# Mutating an antibody Fv against a DUF4352 protein

The target was a DUF4352 domain-containing protein from Bacillales.

Target sequence: MKSKLLRSVIGGTLLLTLTACGDAEVQKVNGEKQEESAPKEETTQPEFYKLGETISVDGMEVTVHSASWGTPVAGVEPQGGKVLRLEVTATNNSSDNGFIDSTEFDVATPDGTMAEEYFGNDDANMFGGEIKKSKQIKGVLEFDVTEADFYEVYYEPSFTLKENAEVKWKVEKSEVK

Starting heavy and light chains, each numbered sequentially: VH: QVQLQESGPGLVKPSETLSLTCTVSGFSINFALNHWVRQAPGKGLEWLGVIDNEGNTKYNTPFTSRLTISVDTSKNQFSLKLSSVTAADTAVYYCARELSHPFRHWGQGTLVTVSS VL: EIVLTQSPDFQSVTPKEKVTITCRASQSVGRDLHWYQQKPDQSPKLLIKHARKLMSGIPSRFSGSGSGTDFTLTINSLEAEDAATYYCQQRDENLLTFGQGTKLEIK

Folding the sequences together gives this model.
């Protein structure tokens, strides 16, 4: 349920504020920040971020650095014919320990189809764990995809019940090395 | 290393409010979702509800009118209040810490008996 | 709401044999299905997350499979210590539910 934050203003101006499930604080942190309208009834983040952009969700900073075609393992053929390999970093810049896991990431093709994880490679999709304050985790994700003009990469944090915490990167086919 | 411990009265009279607290040690309750689950004697697990570190909650449908879950991040605690209890609310109550959907850490559980 | 139905409710098994427990969801849950072991008088313990990812410290005789609505937990070469009740659990954005449990006893 999306709700607007509406609260009473103390000190002279009567403003009714609705307090409901708030939006997560999402912002780009390695360049121009995406401004969020704190009391307004709108989203402030772009529909999609670019590869290499670092996005903070409540202090969990996530970067999808690069995309490449992974090498299928013999005997484990991708159903869609291709393996999309993503290099990811998560940095905990909150005031507390954090957690992230590879299962918080998804990939969609342009027709809206969600890709399955590709489990052929030992080093892929093991990304995750608890992250102490100011520390980071790096890893690789691999997805079983059909070849497409672009891919949408989603990060949906599992640590919050707040709305609008989802972050999306767009990966053009030409960016996949 | 992460430890969850339930505390509160083990006996509650019918129509009164059951109140429990879960204390988390070894890690902060932030960046996790914190749950209450119960298990009636000889029965299966029943999910009650969840809270995040900012106080947002979701409750299992049968409990929406009676259940309140709250959090105190300064004490690294979250709490359960279940009002208007009956004998059907007799159960072992567990707190549990969700990391990316499954419950990674569980308290040892505390039996609460509702007796008239 | 998503109902998880486990089968069987109870099974008496011989050590060293293969055991398969099923969990069926009333709606697709993708791979967001998790398995727990609960021994008598103990808290549940997470065995397998996201259908098939074995938790660290869990013996390799445990495995999980499935997606959508049909899931299995398999114990290859059962050990006496595996006598327990097993639960599946799903988590979606609205509701979390458990299966009714499968109790395994060793002959």
């Amino acid at each position: 349920m999306k709700s607007k934050l509406l609260r009473s203003v103390i000190g002279g101006t009567l403003l009714l504020t609705l307090t409901a499930c708030g939006d997560a604080e999402v912002q780009k942190v390695n360049g121009e920040k995406q401004e969020e309208s704190a009391p307004k009834e709108e989203t402030t983040q772009p529909e999609f971020y670019k590869l290499g952009e670092t996005i903070s969700v409540d202090g969990m900073e996530v970067t999808v650095h690069s995309a490449s075609w992974g090498t299928p393992v013999a005997g484990v053929e991708p159903q869609g014919g291709k393996v999309l390999r993503l290099e990811v970093t998560a940095t905990n810049n909150s005031s507390d320990n954090g957690f992230i896991d590879s299962t918080e990431f998804d990939v969609a093709t342009p027709d809206g189809t969600m890709a399955e994880e590709y489990f052929g490679n030992d080093d892929a999709n093991m990304f995750g764990g608890e992250i102490k304050k100011s520390k980071q985790i790096k890893g690789v994700l691999e997805f079983d995809v059909t070849e497409a003009d672009f891919y949408e990469v989603y990060y949906e944090p599992s640590f919050t019940l707040k709305e609008n915490a989802e972050v999306k990167w767009k990966v053009e086919k030409s960016e996949v090395k | 290393q992460v430890q969850l411990q339930e505390s509160g009265p083990g006996l509650v009279k019918p129509s009164e409010t059951l109140s429990l607290t879960c204390t988390v040690s070894g890690f902060s309750i932030n960046f996790a979702l914190n749950h209450w689950v119960r298990q009636a004697p000889g029965k299966g697990l029943e999910w009650l509800g969840v809270i995040d570190n900012e106080g947002n909650t979701k409750y299992n449908t049968p409990f929406t009118s009676r259940l309140t879950i709250s959090v105190d991040t300064s004490k690294n605690q979250f709490s359960l209040k279940l009002s208007s209890v009956t004998a059907a609310d007799t159960a072992v109550y567990y707190c549990a810490r969700e990391l990316s959907h499954p419950f990674r850490h569980w308290g040892q559980g505390t039996l609460v008996t509702v007796s008239s | 709401e998503i109902v998880l139905t486990q089968s069987p409710d109870f099974q008496s098994v011989t050590p060293k044999e293969k055991v398969t427990i099923t969990c069926r969801a009333s709606q697709s849950v993708g791979r967001d299905l998790h398995w727990y072991q609960q021994k008598p008088d103990q808290s549940p313990k997470l065995l397998i997350k996201h259908a098939r990812k074995l938790m660290s410290g869990i013996p390799s005789r445990f495995s999980g499979s499935g997606s959508g609505t049909d899931f299995t937990l398999t114990i290859n070469s059962l050990e006496a210590e595996d006598a327990a009740t097993y639960y599946c659990q799903q988590r979606d954005e609205n509701l979390l539910t458990f299966g009714q449990g499968t109790k395994l006893e060793i002959k």

All structures and binding effects were computed, not measured.

## Heavy asparagine 30 to serine, serine 100 to glycine; light arginine 91 to glycine, asparagine 94 to tyrosine

These mutations severely compromised predicted affinity relative to the starting design, the first incumbent. Heavy Ser100, in CDR-H3, had hydrogen-bonded to target Glu104 and Ser158, whereas glycine, lacking a side chain, only grazed that surface. Light Tyr94 gained packing against target Leu161, apparently too little compensation.

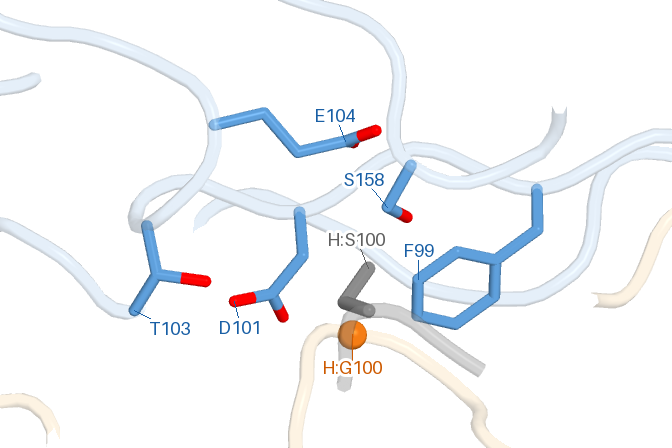
Heavy serine 100 (gray) to glycine (orange), with target Asp101, Glu104 and Ser158 (blue). Dashes in these pictures mark polar contacts in a single prediction; the description keeps to bonds found in a majority of the models.

## Heavy serine 100 to leucine, histidine 101 to arginine

Given this pair, the binder was expected to bind far worse. Heavy Leu100 traded serine's hydrogen bonds for packing across target Phe99, Ile100, Asp101 and Glu104. Heavy Arg101 lay against target Ser158 without forming a salt bridge, perhaps leaving its charge poorly compensated.

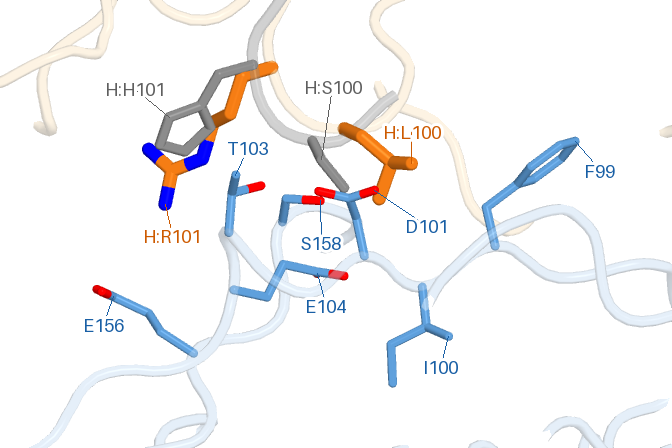
Heavy serine 100 to leucine and histidine 101 to arginine, with target Phe99 and Ser158.

## Heavy asparagine 30 to glutamine, isoleucine 51 to leucine, serine 100 to asparagine; light arginine 31 to lysine

Compared with the incumbent, this variant produced much looser predicted binding. Although conservative, the mutations altered side chains that had bonded to target Asp96, Glu104, Ser158 and Glu116, and polar bonds demand precise geometry. The variant could not be placed reliably, leaving the cause open.

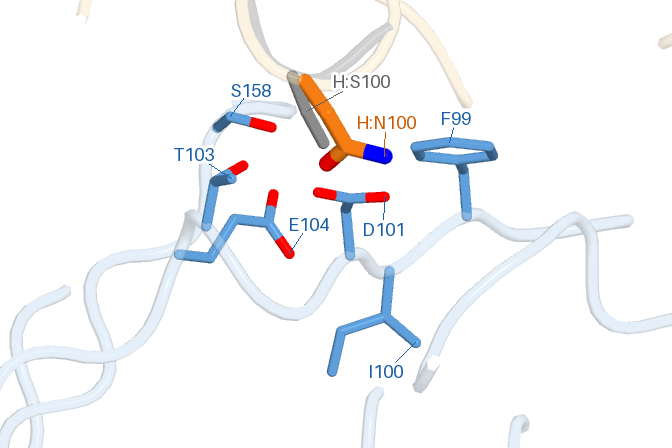
Heavy serine 100 to asparagine, overlaid on the incumbent's pose near target Glu104 and Ser158.

## Heavy asparagine 30 to serine, serine 100 to glycine, histidine 101 to phenylalanine; light arginine 52 to lysine

These mutations sharply reduced computed affinity. They removed the hydrogen-bonding hydroxyl of heavy Ser100 and replaced light Arg52, which had rested on target Phe119. The new arrangement was too uncertain to interpret.

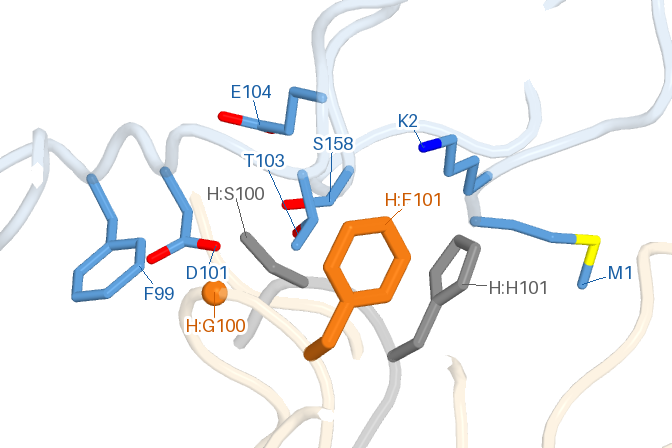
Heavy serine 100 to glycine and histidine 101 to phenylalanine, with target Asp101 and Ser158.

## Heavy phenylalanine 27 to lysine, aspartate 52 to glutamine, glutamate 54 to tryptophan, asparagine 56 to threonine

With these mutations, the binder was predicted to bind much worse. In CDR-H2, Asp52 had hydrogen-bonded to the backbone of target Leu161, and Glu54 had paired with target Lys162. Tryptophan could not supply that charge, though no dependable pose emerged to support this explanation.

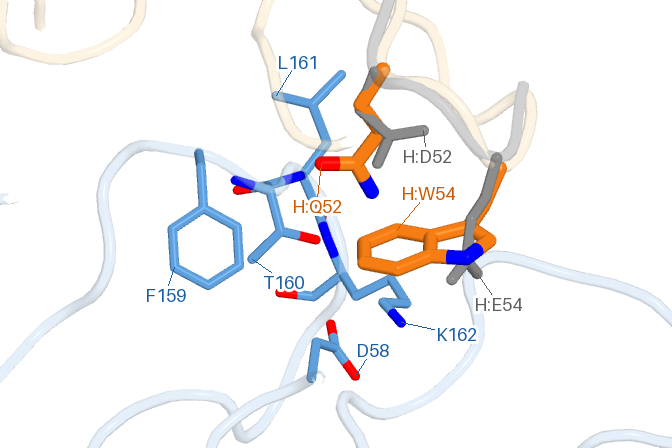
Heavy aspartate 52 to glutamine and glutamate 54 to tryptophan, overlaid near target Leu161 and Lys162.

## Heavy asparagine 34 to tryptophan; light glycine 30 to arginine

Against the incumbent, this pair produced tighter predicted binding. Light Gly30, in CDR-L1, had made no lasting contact, but the long, positive arginine formed a salt bridge with target Asp106 and a hydrogen bond to the backbone of target Ala115.

Those bonds plausibly explained the gain. Heavy position 34 had no steady contact before or after, although an indirect contribution remained possible. Both mutations entered the incumbent.

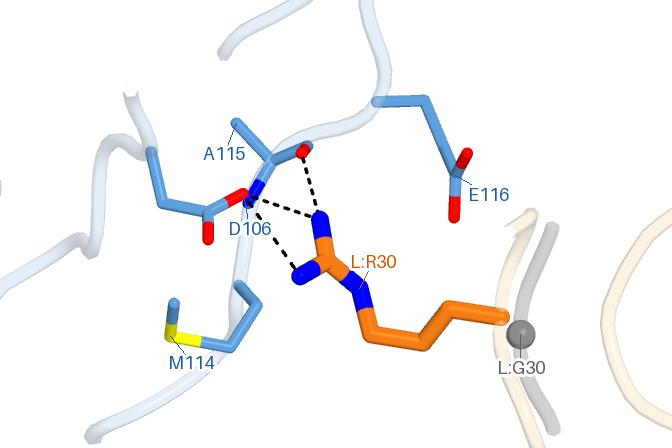
Light glycine 30 to arginine, with target Asp106, Met114 and Ala115.

## Heavy serine 100 to leucine; light arginine 52 to serine

These mutations greatly compromised modelled affinity. Heavy Leu100 lay against target Ser158 without serine's hydrogen bonds, and the shorter light Ser52 lost the packing on target Phe119. The binder also shifted, breaking the hydrogen bonds from heavy Ser28 and Asn30 to target Asp96.

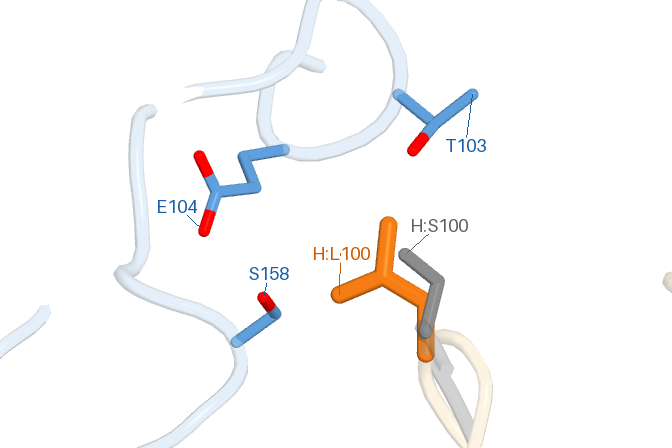
Heavy serine 100 to leucine in the variant's pose, with target Thr103, Glu104 and Ser158.

## Heavy leucine 99 to lysine; light arginine 31 to lysine

Given these lysines, the binder was expected to bind far worse. Heavy Leu99 had nestled against target Phe99, while light Arg31 only brushed target Glu117. Placing a charge at a hydrophobic contact seemed the likelier problem, but the pose was unresolved.

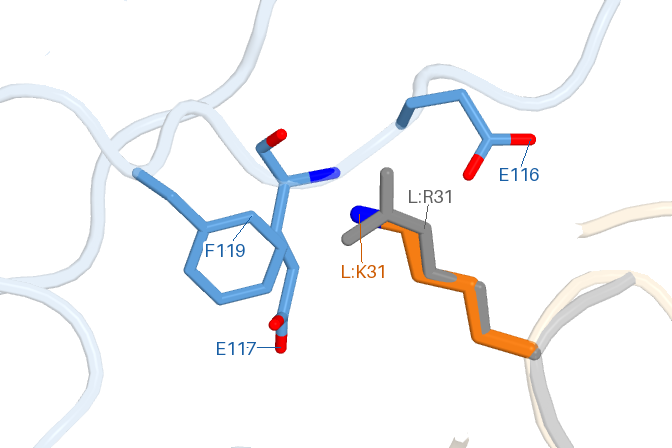
Light arginine 31 to lysine, overlaid on the incumbent's pose near target Glu116 and Glu117.

## Heavy phenylalanine 31 to isoleucine, isoleucine 51 to glutamine; light arginine 31 to glutamine, asparagine 94 to aspartate

Relative to the incumbent, this variant produced much looser computed binding. The ring of heavy Phe31 had spanned target Ser94, Gly98 and Phe159, whereas isoleucine met only Asn97 and Gly98. Heavy Asp52 also stopped packing against target Leu161. These losses apparently outweighed a new hydrogen bond from light Gln31 to target Glu116.

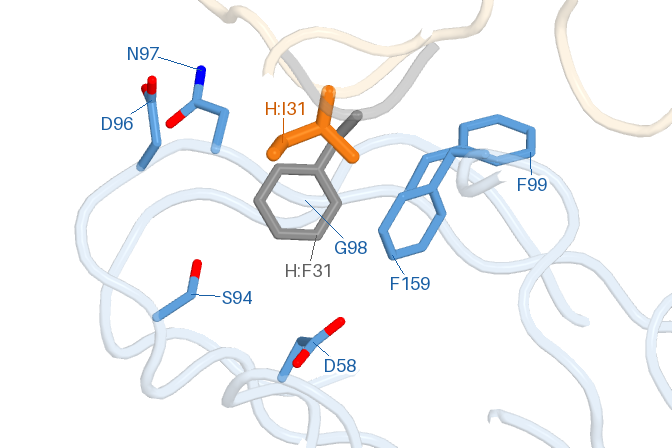
Heavy phenylalanine 31 to isoleucine, with target Ser94, Gly98 and Phe159.

## Heavy phenylalanine 31 to histidine, leucine 99 to tyrosine

These mutations cut predicted affinity steeply. Both put polar groups where nonpolar side chains had covered target Phe159 and Phe99. That mismatch may have mattered, though the modelled complex was too doubtful to tell.

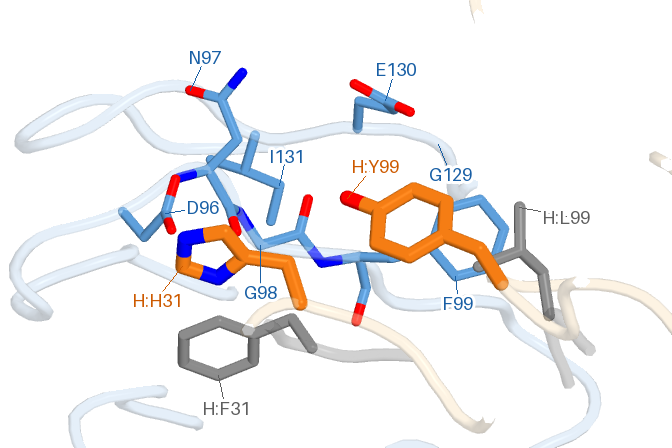
Heavy phenylalanine 31 to histidine and leucine 99 to tyrosine, overlaid near target Gly98 and Phe99.

## Heavy asparagine 30 to serine, serine 100 to leucine, histidine 101 to arginine; light methionine 55 to glutamate

With these mutations, the binder was predicted to bind better, and all were carried forward. Heavy Leu100 again exchanged hydrogen bonds for packing across target Phe99, Ile100, Asp101 and Glu104. Where histidine had only grazed target Ser158, heavy Arg101 now formed a salt bridge with target Glu156 and hydrogen-bonded to its backbone. Heavy Ser30 kept the bond to target Asp96, and light Glu55 made no stable contact. Light Lys49 and His50 lost their bonds to target Asp101 and Thr103.

The same leucine and arginine had fared badly earlier, without the Glu156 bonds. Engaging that acid may have made the difference, but the accompanying mutations and the incumbent also differed.

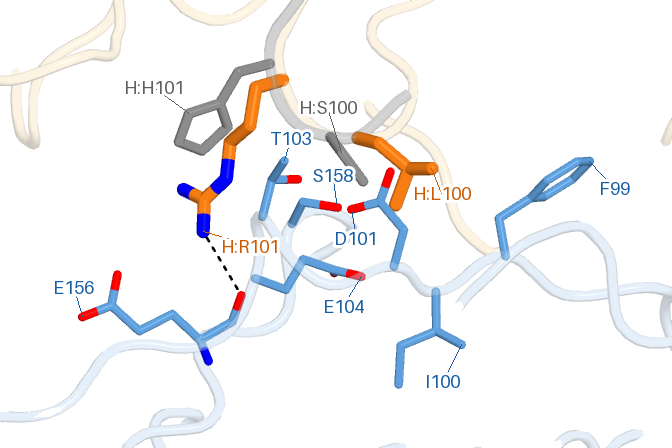
Heavy serine 100 to leucine and histidine 101 to arginine, with target Phe99 and Glu156.

## Heavy alanine 32 to lysine, leucine 33 to proline, leucine 99 to phenylalanine, leucine 100 to aspartate

Compared with the new incumbent, this variant produced far looser predicted binding. Heavy Leu33 had covered target Phe159, Thr160 and Leu161. Proline may have distorted CDR-H1, and heavy Asp100 may have repelled target Asp101 and Glu104, but no trustworthy structure showed either effect.

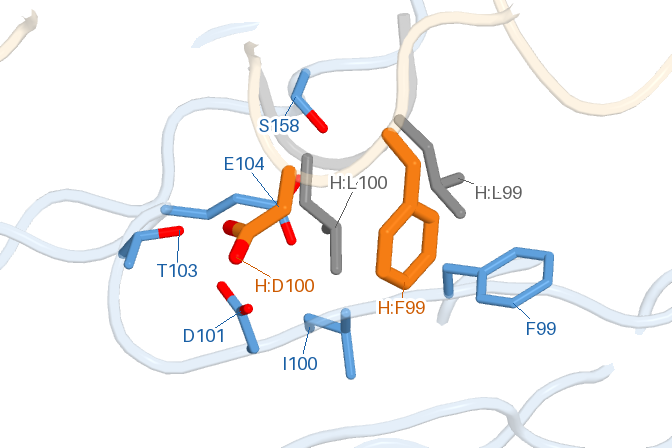
Heavy leucine 99 to phenylalanine and leucine 100 to aspartate, overlaid near target Phe99 and Asp101.

## Heavy serine 28 to arginine, alanine 32 to tyrosine, leucine 33 to methionine, asparagine 56 to tryptophan

These mutations badly compromised computed affinity. Heavy Ser28 had bonded to target Asp96, while heavy Leu33 and Asn56 touched target Leu161. Longer or bulkier replacements perhaps crowded these sites, although their placement remained unclear.

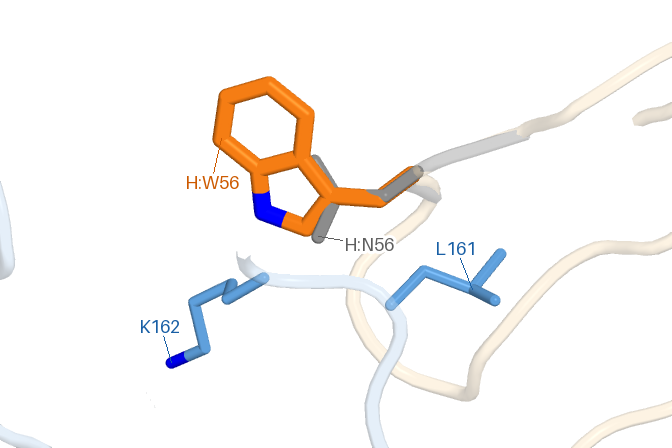
Heavy asparagine 56 to tryptophan, overlaid on the incumbent's pose near target Leu161 and Lys162.

## Heavy aspartate 52 to threonine, leucine 100 to histidine

Given this pair, the binder was expected to bind much worse. It gave up the aspartate that had bonded to the backbone of target Leu161 and the leucine beside target Phe99 and Ile100. Either loss could have mattered, and the new contacts were uncertain.

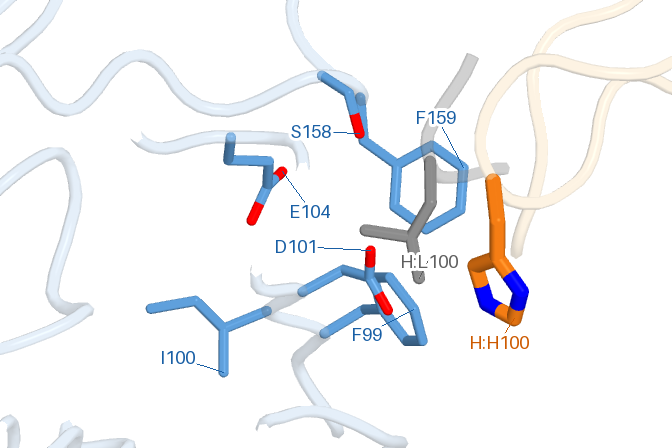
Heavy leucine 100 to histidine, with target Phe99, Ile100 and Glu104.

## Heavy leucine 100 to glycine; light arginine 30 to glycine, alanine 51 to proline, arginine 91 to glycine

Against the incumbent, this variant produced looser modelled binding. The glycines erased the packing of heavy Leu100 and the contacts of light Arg30 with target Asp106, Met114 and Ala115. Heavy Gly100 made a backbone hydrogen bond to target Ser158, and salt bridges formed elsewhere with target Glu117 and Glu130, possibly cushioning the loss.

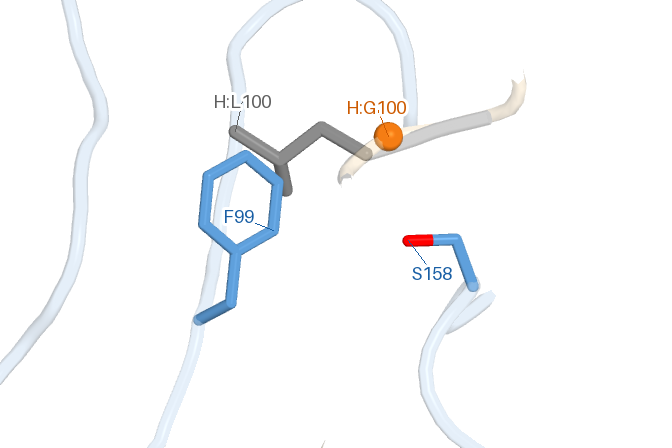
Heavy leucine 100 to glycine in the variant's pose, with target Phe99 and Ser158.

## Heavy serine 28 to arginine, aspartate 52 to glutamate, threonine 57 to methionine, leucine 99 to tyrosine

These mutations greatly lowered predicted affinity. Heavy Glu52 kept aspartate's charge but may have been too long for the backbone bond to target Leu161. Partners of target Asp96 and Phe99 also changed, and no reliable pose separated the effects.

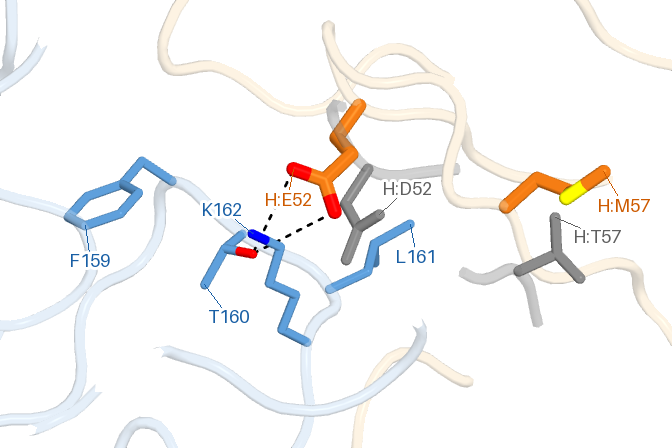
Heavy aspartate 52 to glutamate and threonine 57 to methionine, with target Leu161 and Lys162.

## Heavy leucine 100 to tyrosine, arginine 104 to threonine

With this pair, the binder was predicted to bind far worse. Heavy Tyr100 retained packing with target Phe99 and Asp101 but lost Ile100 and Glu104, while heavy Thr104 lacked arginine's faint contact with target Asp101. The binder moved, perhaps to accommodate the ring, and heavy Arg101 lost its hydrogen bond to the backbone of target Glu156.

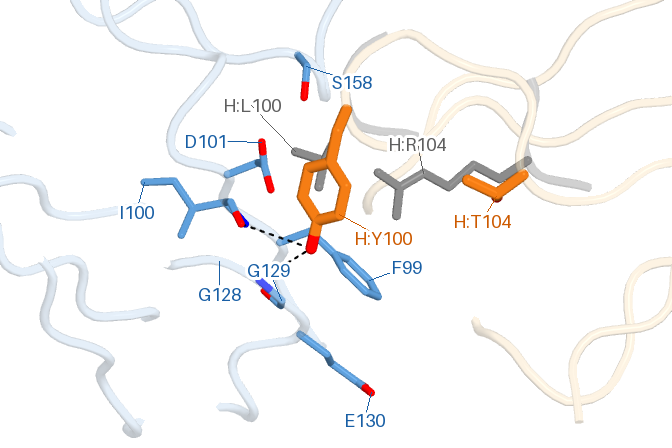
Heavy leucine 100 to tyrosine and arginine 104 to threonine, with target Phe99 and Asp101.

## The final design and what the target wants

The best design carried heavy Ser30, Trp34, Leu100 and Arg101 with light Arg30 and Glu55. It was predicted to bind far better than the start, through a confidently modelled interface.

Final sequences: VH: QVQLQESGPGLVKPSETLSLTCTVSGFSISFALWHWVRQAPGKGLEWLGVIDNEGNTKYNTPFTSRLTISVDTSKNQFSLKLSSVTAADTAVYYCARELLRPFRHWGQGTLVTVSS VL: EIVLTQSPDFQSVTPKEKVTITCRASQSVRRDLHWYQQKPDQSPKLLIKHARKLESGIPSRFSGSGSGTDFTLTINSLEAEDAATYYCQQRDENLLTFGQGTKLEIK

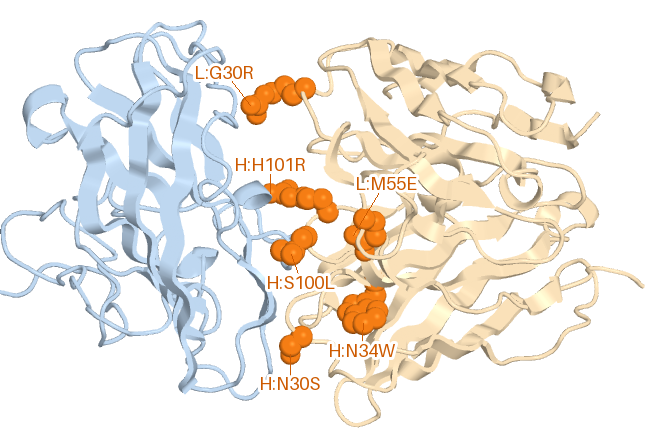
The final complex, with the target pale blue, the binder pale orange and mutated side chains as orange spheres.

The predictions favored hydrophobic side chains over the target's nonpolar patches: heavy Phe31 and Leu33 around target Phe159 and Leu161, and heavy Phe27, Leu99 and Leu100 against target Phe99. They also favored arginines that reached acids, with light Arg30 meeting target Asp106 and heavy Arg101 meeting target Glu156. Heavy Leu100 was favored only alongside that Glu156 pairing.

Small polar residues at heavy 28 and 30 suited target Asp96, while heavy Asp52 and Glu54 suited the target's Leu161 backbone and Lys162. The predictions disfavored variants that added charge or polarity to the hydrophobic contacts, enlarged CDR-H2 side chains or replaced heavy Asp52. Because mutations always came in groups, each positional preference remained an inference.